The target was mitochondrial elongation factor Ts (tsfm) from Dictyostelium discoideum.

Target sequence: PTELVVQLRKKTQSPVQECKKALQASNNDMDGAIKWLLEKGKATAEKLKSRVSAEGIISVLVDSGSGKAVILEMNSETDFVSRGDIFRNLARDISKATLSNPISGGKLAENGILELDPTQVENIYPIKINITNEDGVAEEMTIKDSIVRIVSKLRENIVIRRASFIQPLNNNNNNSKSYISSYAHDSTSEKKDVGRLGSIVQFEYQGDCNNMNSLKEFANQLAIHIVSNSPSVVTVNDIPSSVLEECKNNNKNPESLYDDMVLYEQSYMYSPDHSVKQYLEILSEKLGIKNLSVKTFRRYAIGETAERV

Starting nanobody, numbered sequentially along the chain: QLQLVESGGGLVQAGGSMRLSCAASGTFSEYAMGWHRQAPGKQRELVARIFMGSTDYDDSVKGRFTISRDNTKNTVYLQMNSLKVEDTAVYYCAAGEYMGYDSGYEYDYWGQGTQVTVSS

Every structure and effect described here came from computational prediction, not measurement.

Step 1 made R49→V/E97→W in the binder. R49 in CDR2 had no consistent target contact, while E97 in CDR3 formed a salt bridge with target R155 and lay near the like-charged target E18. The pair was predicted to weaken binding and was dropped. The variant could not be placed reliably on the target, so the lost salt bridge was only one possible cause.

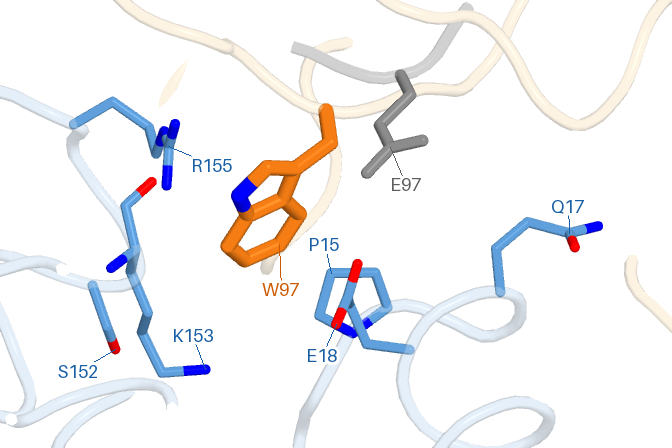
Binder E97→W near target E18 and R155, with the old side chain gray, the new one orange and target residues blue. These views use one predicted model apiece and draw its polar contacts as dashes; the discussion ignores those that don't recur across predictions.

Step 2 introduced F51→W/M52→S in CDR2. F51 had only grazed target F80, K153 and L154, and M52 had rested on target I86. The variant was a better predicted binder and became the parent sequence. In a shifted pose, W51 lay against target F80, I86 and L154, while S52 kept the I86 contact and hydrogen-bonded to the backbone of target D85 and I86. Binder E97 switched its salt bridge from target R155 to R9, and binder E30 lost its bridge to target K153. The small serine may have let the two backbones meet, although neither mutation was tested alone.

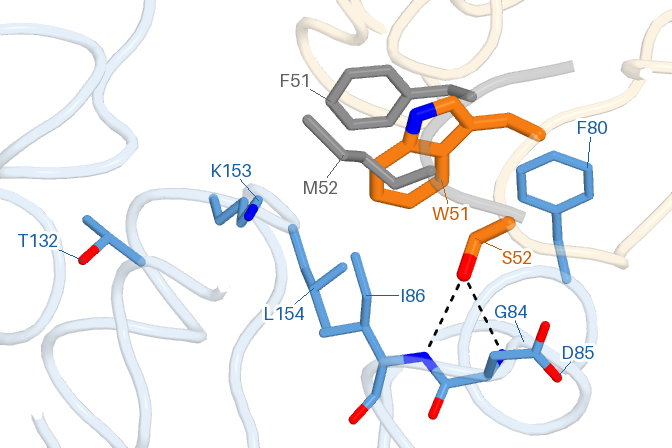
Binder F51→W/M52→S with target F80, D85, I86 and L154.

Step 3 combined W51→F/Y98→W. W51 had contacted target F80, I86 and L154, and Y98 in CDR3 had shared F80 and L154. The calculation favored the combination, which was carried forward. F51 kept target F80 and L154 but gave up I86, and W98 retained the tyrosine's contacts while adding a hydrogen bond to the backbone of target L154. That bond could have helped, but the two mutations' contributions were not separated.

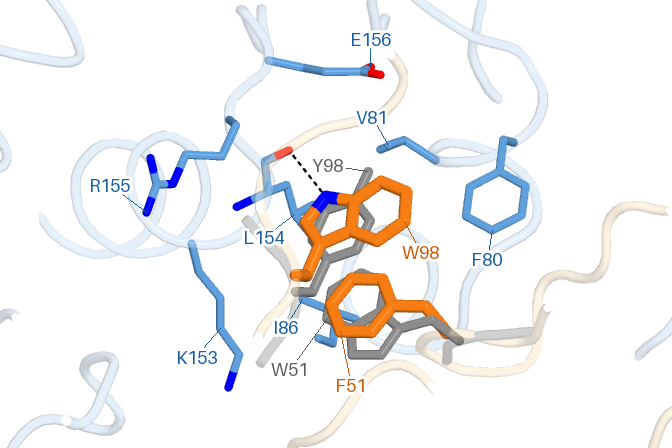
Binder W51→F/Y98→W with target F80, I86 and L154.

Step 4 tried S54→I/D56→W/E97→M. In CDR2, S54 had touched target F80 and R83, hydrogen-bonding to the backbone of F80 and to R83, and D56 had also leaned on F80. E97 had lain against target P15. These mutations were predicted to destabilize the complex severely, and the parent sequence was kept. No dependable binding pose emerged. Isoleucine cannot make serine's side-chain hydrogen bonds, and two larger residues may have crowded target F80, though any of the three changes could have been responsible.

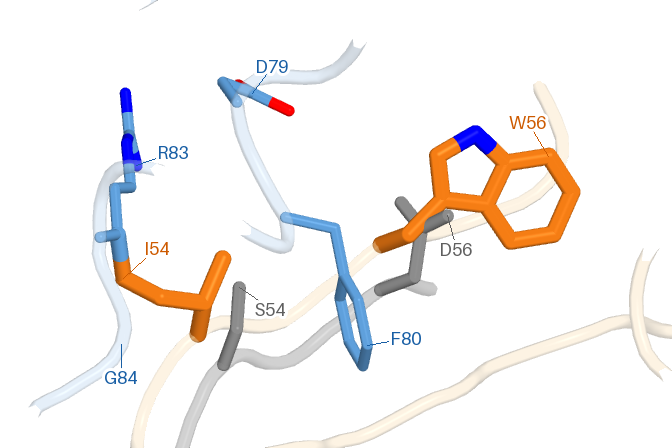
Binder S54→I/D56→W with target F80 and R83.

Step 5 made E30→W/W98→L. E30 in CDR1 had rested against target R9, and W98 had covered target F80 and L154 while bonding to the L154 backbone. The result was expected to be a much weaker binder and was discarded. Its position on the target was too uncertain for contacts to be read. Leucine may have been a poor substitute for a broad ring beside target F80, or tryptophan a poor fit where an acid had faced target R9.

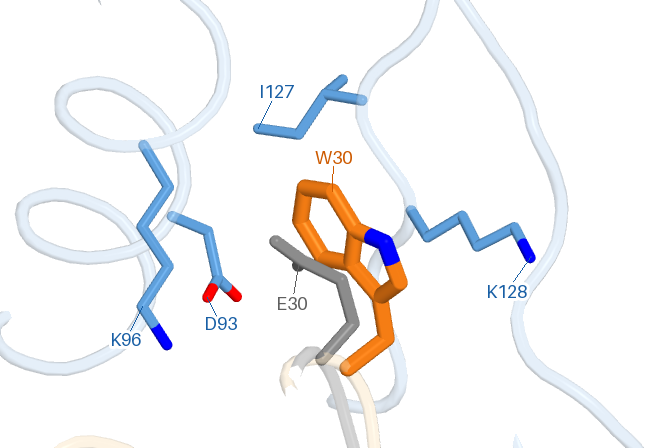
Binder E30→W, with the old binder laid onto the new pose and target D93, K96, I127 and K128 drawn.

Step 6 paired W98→Y/M99→E in CDR3. W98 had held target F80 and L154, with its backbone hydrogen bond to the latter, whereas M99 had only brushed target R155. Predicted binding was essentially unchanged, so the parent sequence stayed. Y98 kept both nonpolar contacts without the hydrogen bond, and E99 formed a salt bridge with target R155. Binder D56 also paired with target R83, and binder F51 reached target I86. The new salt bridges brought no net gain, perhaps because charged groups must give up favorable contact with water to pair.

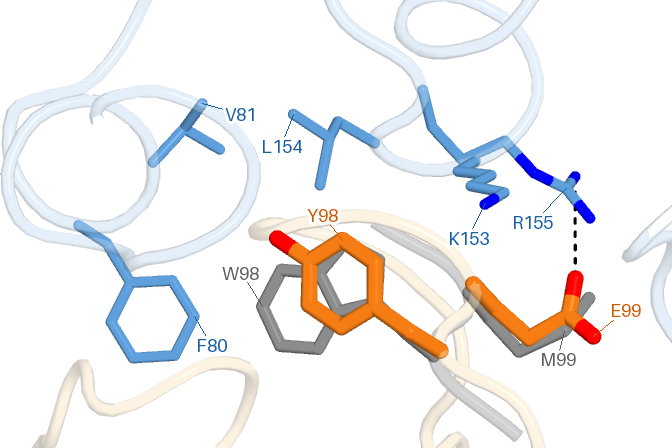
Binder W98→Y/M99→E with target F80, L154 and R155.

Step 7 introduced W98→Y/Y105→W/Y107→F, all in CDR3. W98 had engaged target F80 and L154 as before, and neither Y105 nor Y107 had a lasting target contact. The set was predicted to strengthen binding and gave the new parent sequence. W105 now reached target F80, Y98 stayed on F80 and L154 without the backbone bond, and F107 still had no regular partner. Binder F51 gained target I86. An additional ring against target F80 was the likeliest explanation, though W105 was not tested alone. The hydrogen bond from W98 appeared dispensable.

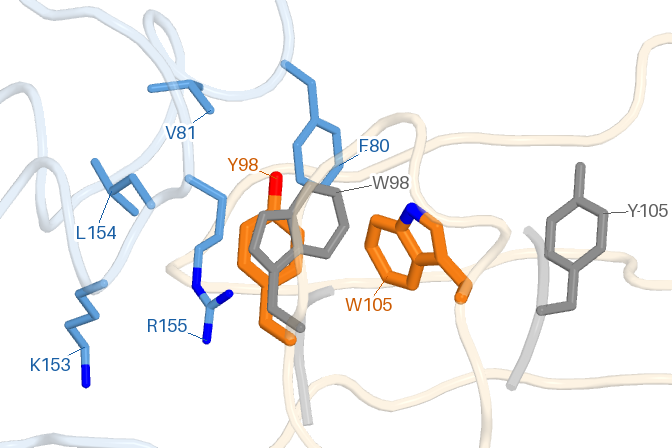
Binder W98→Y/Y105→W with target F80, V81 and L154.

Step 8 tested E30→T/Y98→I/Y101→S. In this parent sequence, E30 had formed a salt bridge with target K153 while lying near the acidic target E134. Y98 had contacted target F80 and L154, and Y101 in CDR3 had contacted target T78 and F80. The variant was strongly disfavored by the calculation and was not kept. It had no well-defined placement on the target. Removing two rings from around target F80 was a plausible cause, possibly compounded by losing the charge at binder position 30.

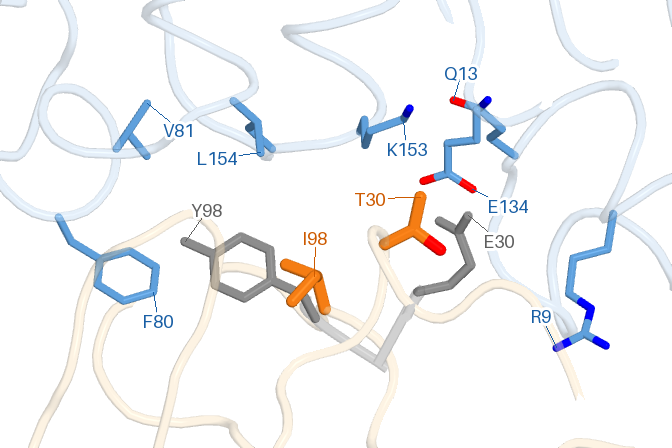
Binder E30→T/Y98→I with target F80, E134, K153 and L154.

Step 9 made T27→Y/S52→M/T55→I. T27 in CDR1 had touched target E134, S52 had bonded to the backbone of target D85 and I86, and the backbone of T55 in CDR2 had bonded to target R83. This was a poorer predicted binder, leaving the parent sequence in place. The pose moved, bringing Y27 onto target T2, V6 and V16 and M52 onto target I86, K153 and L154, while I55 kept the backbone bond. The hydrogen bonds of S52 disappeared, binder F51 left target F80 and I86, and binder E30 lost its bridge to target K153. Together with step 2, this suggested that a close polar fit at position 52 was worth more than extra hydrophobic bulk.

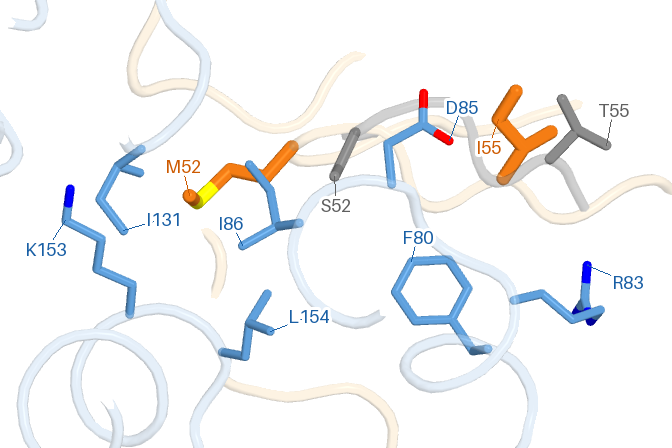
Binder S52→M/T55→I with target R83, D85, I86, K153 and L154.

Step 10 combined T55→E/F107→Y. T55 had bonded through its backbone to target R83, and F107 had no persistent target contact. The calculation rated the variant about level with the parent sequence, which was retained. E55 made the same backbone bond without forming a salt bridge, and Y107 stayed unengaged. Among other rearrangements, binder E30 exchanged its bridge to target K153 for contacts with target R9 and Q13. Position 55 probably tolerated the change because its bond came from the main chain.

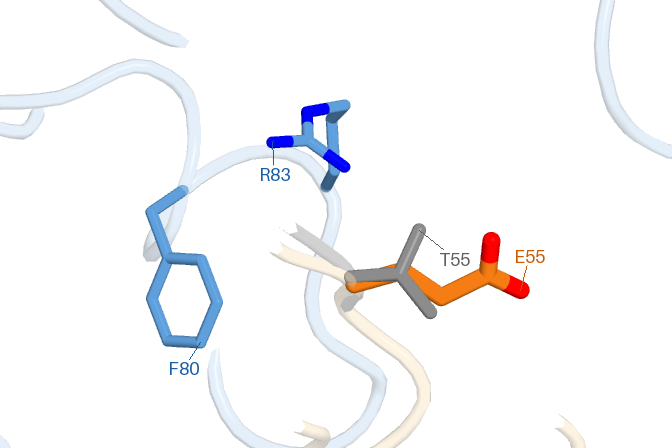
Binder T55→E with target F80 and R83.

Step 11 introduced E30→D/F51→Y/F107→Y. E30 had paired with target K153 close to the like charge of target E134, F51 had contacted target F80, I86 and L154, and F107 had no regular partner. The mutations were predicted to stabilize the complex slightly and were carried forward. D30 bridged both target R9 and K153 and no longer sat close to E134. Y51 kept target F80 and I86 but not L154, and Y107 remained unengaged. Either the new charge arrangement or the tyrosine at 51 could have supplied the small gain.

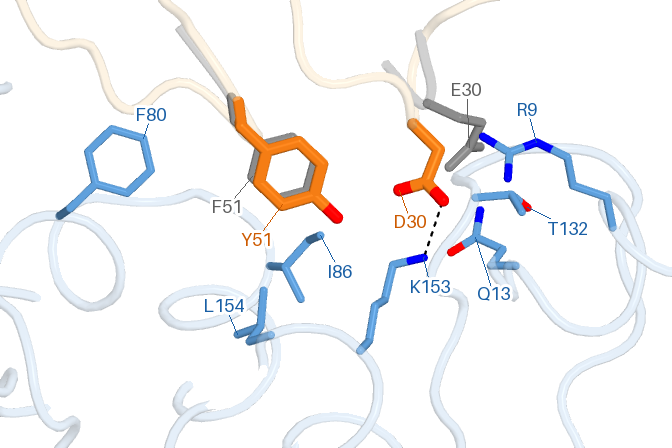
Binder E30→D/F51→Y with target R9, F80, I86 and K153.

Step 12 made the single mutation D30→E, where the aspartate had formed salt bridges with target R9 and K153. There was no appreciable change in predicted binding, and D30 stayed in the parent sequence. E30 kept the K153 bridge, touched target R9, T132 and the like-charged E134, and hydrogen-bonded to T132. The two acids thus seemed interchangeable, which argued against the shorter side chain alone explaining step 11.

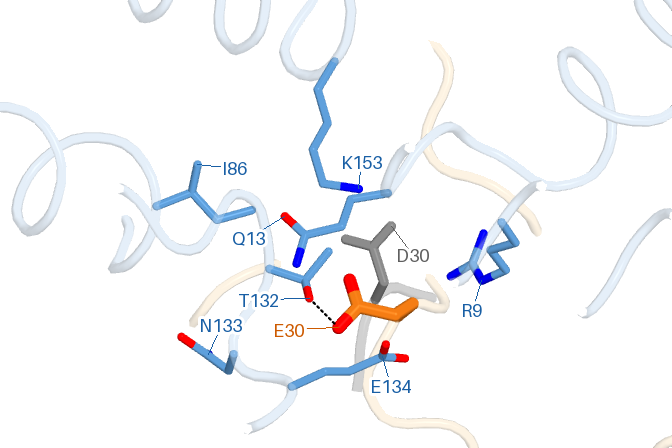
Binder D30→E with target R9, T132, E134 and K153.

Step 13 tried Y98→I/Y101→D. Both tyrosines had lain against target F80, with Y98 also on target L154 and Y101 on target T78. The pair was predicted to weaken binding greatly and was set aside. I98 held only L154, and D101 formed a salt bridge with target R155, so neither touched F80. Binder D30 lost its bridge to target R9, and binder S54 its hydrogen bond to target R83. As in steps 5 and 8, a large decline accompanied the removal of aromatic contact with target F80, and the new charge pair apparently could not compensate.

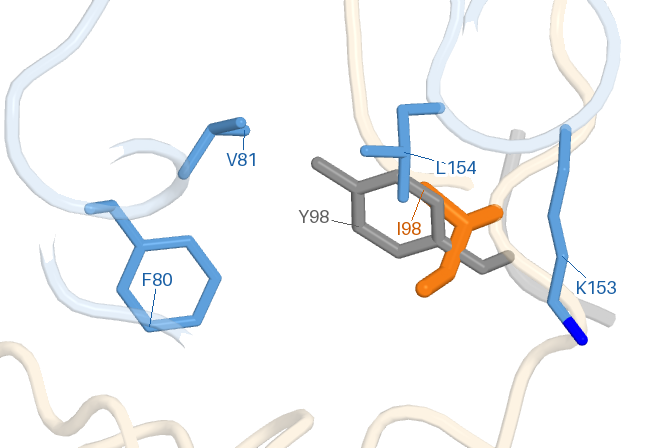
Binder Y98→I with target F80 and L154.

Step 14 paired Y51→F/D102→N. Y51 had rested on target F80 and I86, while D102 in CDR3 had no consistent target contact. The variant was expected to be a slightly weaker binder and was not adopted. F51 contacted target F80, I86 and L154, and N102 just skimmed target T78. Binder CDR1 gained contacts with target R9, P15 and V16, while binder E97 left P15. These contacts did not explain the decline. A mild preference for tyrosine at 51 would fit step 11 too, but that mutation was never isolated.

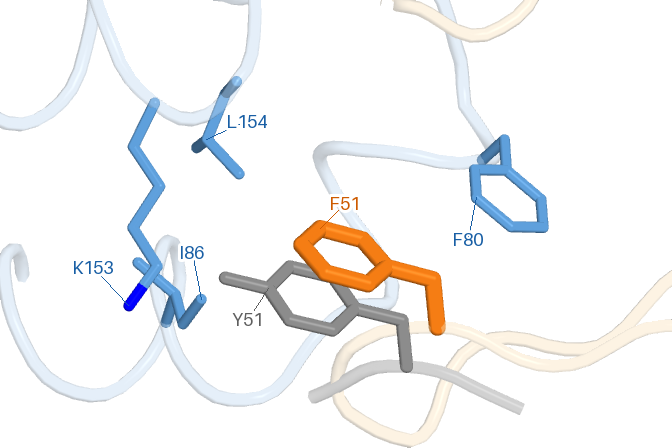
Binder Y51→F with target F80, I86 and L154.

The best design was the one from step 11, a far better predicted binder than the start, with a confidently modelled interface. Its net mutations were E30→D/F51→Y/M52→S/Y105→W.

Final sequence: QLQLVESGGGLVQAGGSMRLSCAASGTFSDYAMGWHRQAPGKQRELVARIYSGSTDYDDSVKGRFTISRDNTKNTVYLQMNSLKVEDTAVYYCAAGEYMGYDSGWEYDYWGQGTQVTVSS

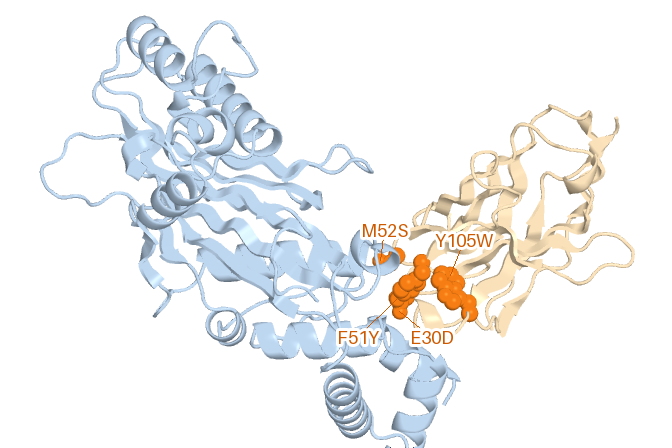
The whole final complex, with the target pale blue, the binder pale orange and the side chains that differ from the start as orange spheres.

Above all, the predictions favored a binder that surrounded target F80 with aromatic side chains, at binder positions 51, 98, 101 and 105, with those rings also covering target T78, I86 and L154. Phenylalanine, tyrosine and tryptophan each appeared at 51 in favored designs, as did tyrosine and tryptophan at 98. The best design had tyrosine at 101 and tryptophan at 105. In CDR2, the calculations favored small polar residues, with serines at 52 and 54 bonding to the backbone of target F80, D85 and I86 and to target R83. At binder position 30, either acid suited target K153, and the best design also kept binder E97 paired with target R9. Binder positions 55, 99 and 107 appeared more forgiving.

The changes to avoid, all inferred from combined mutations, were replacing the rings at binder positions 98 and 101 with nonaromatic residues, adding bulk at 52, 54 or 56, and removing the acids at 30 or 97. Designs that added a salt bridge to target R155 showed no predicted gain, and such a bridge did not make up for lost packing around target F80.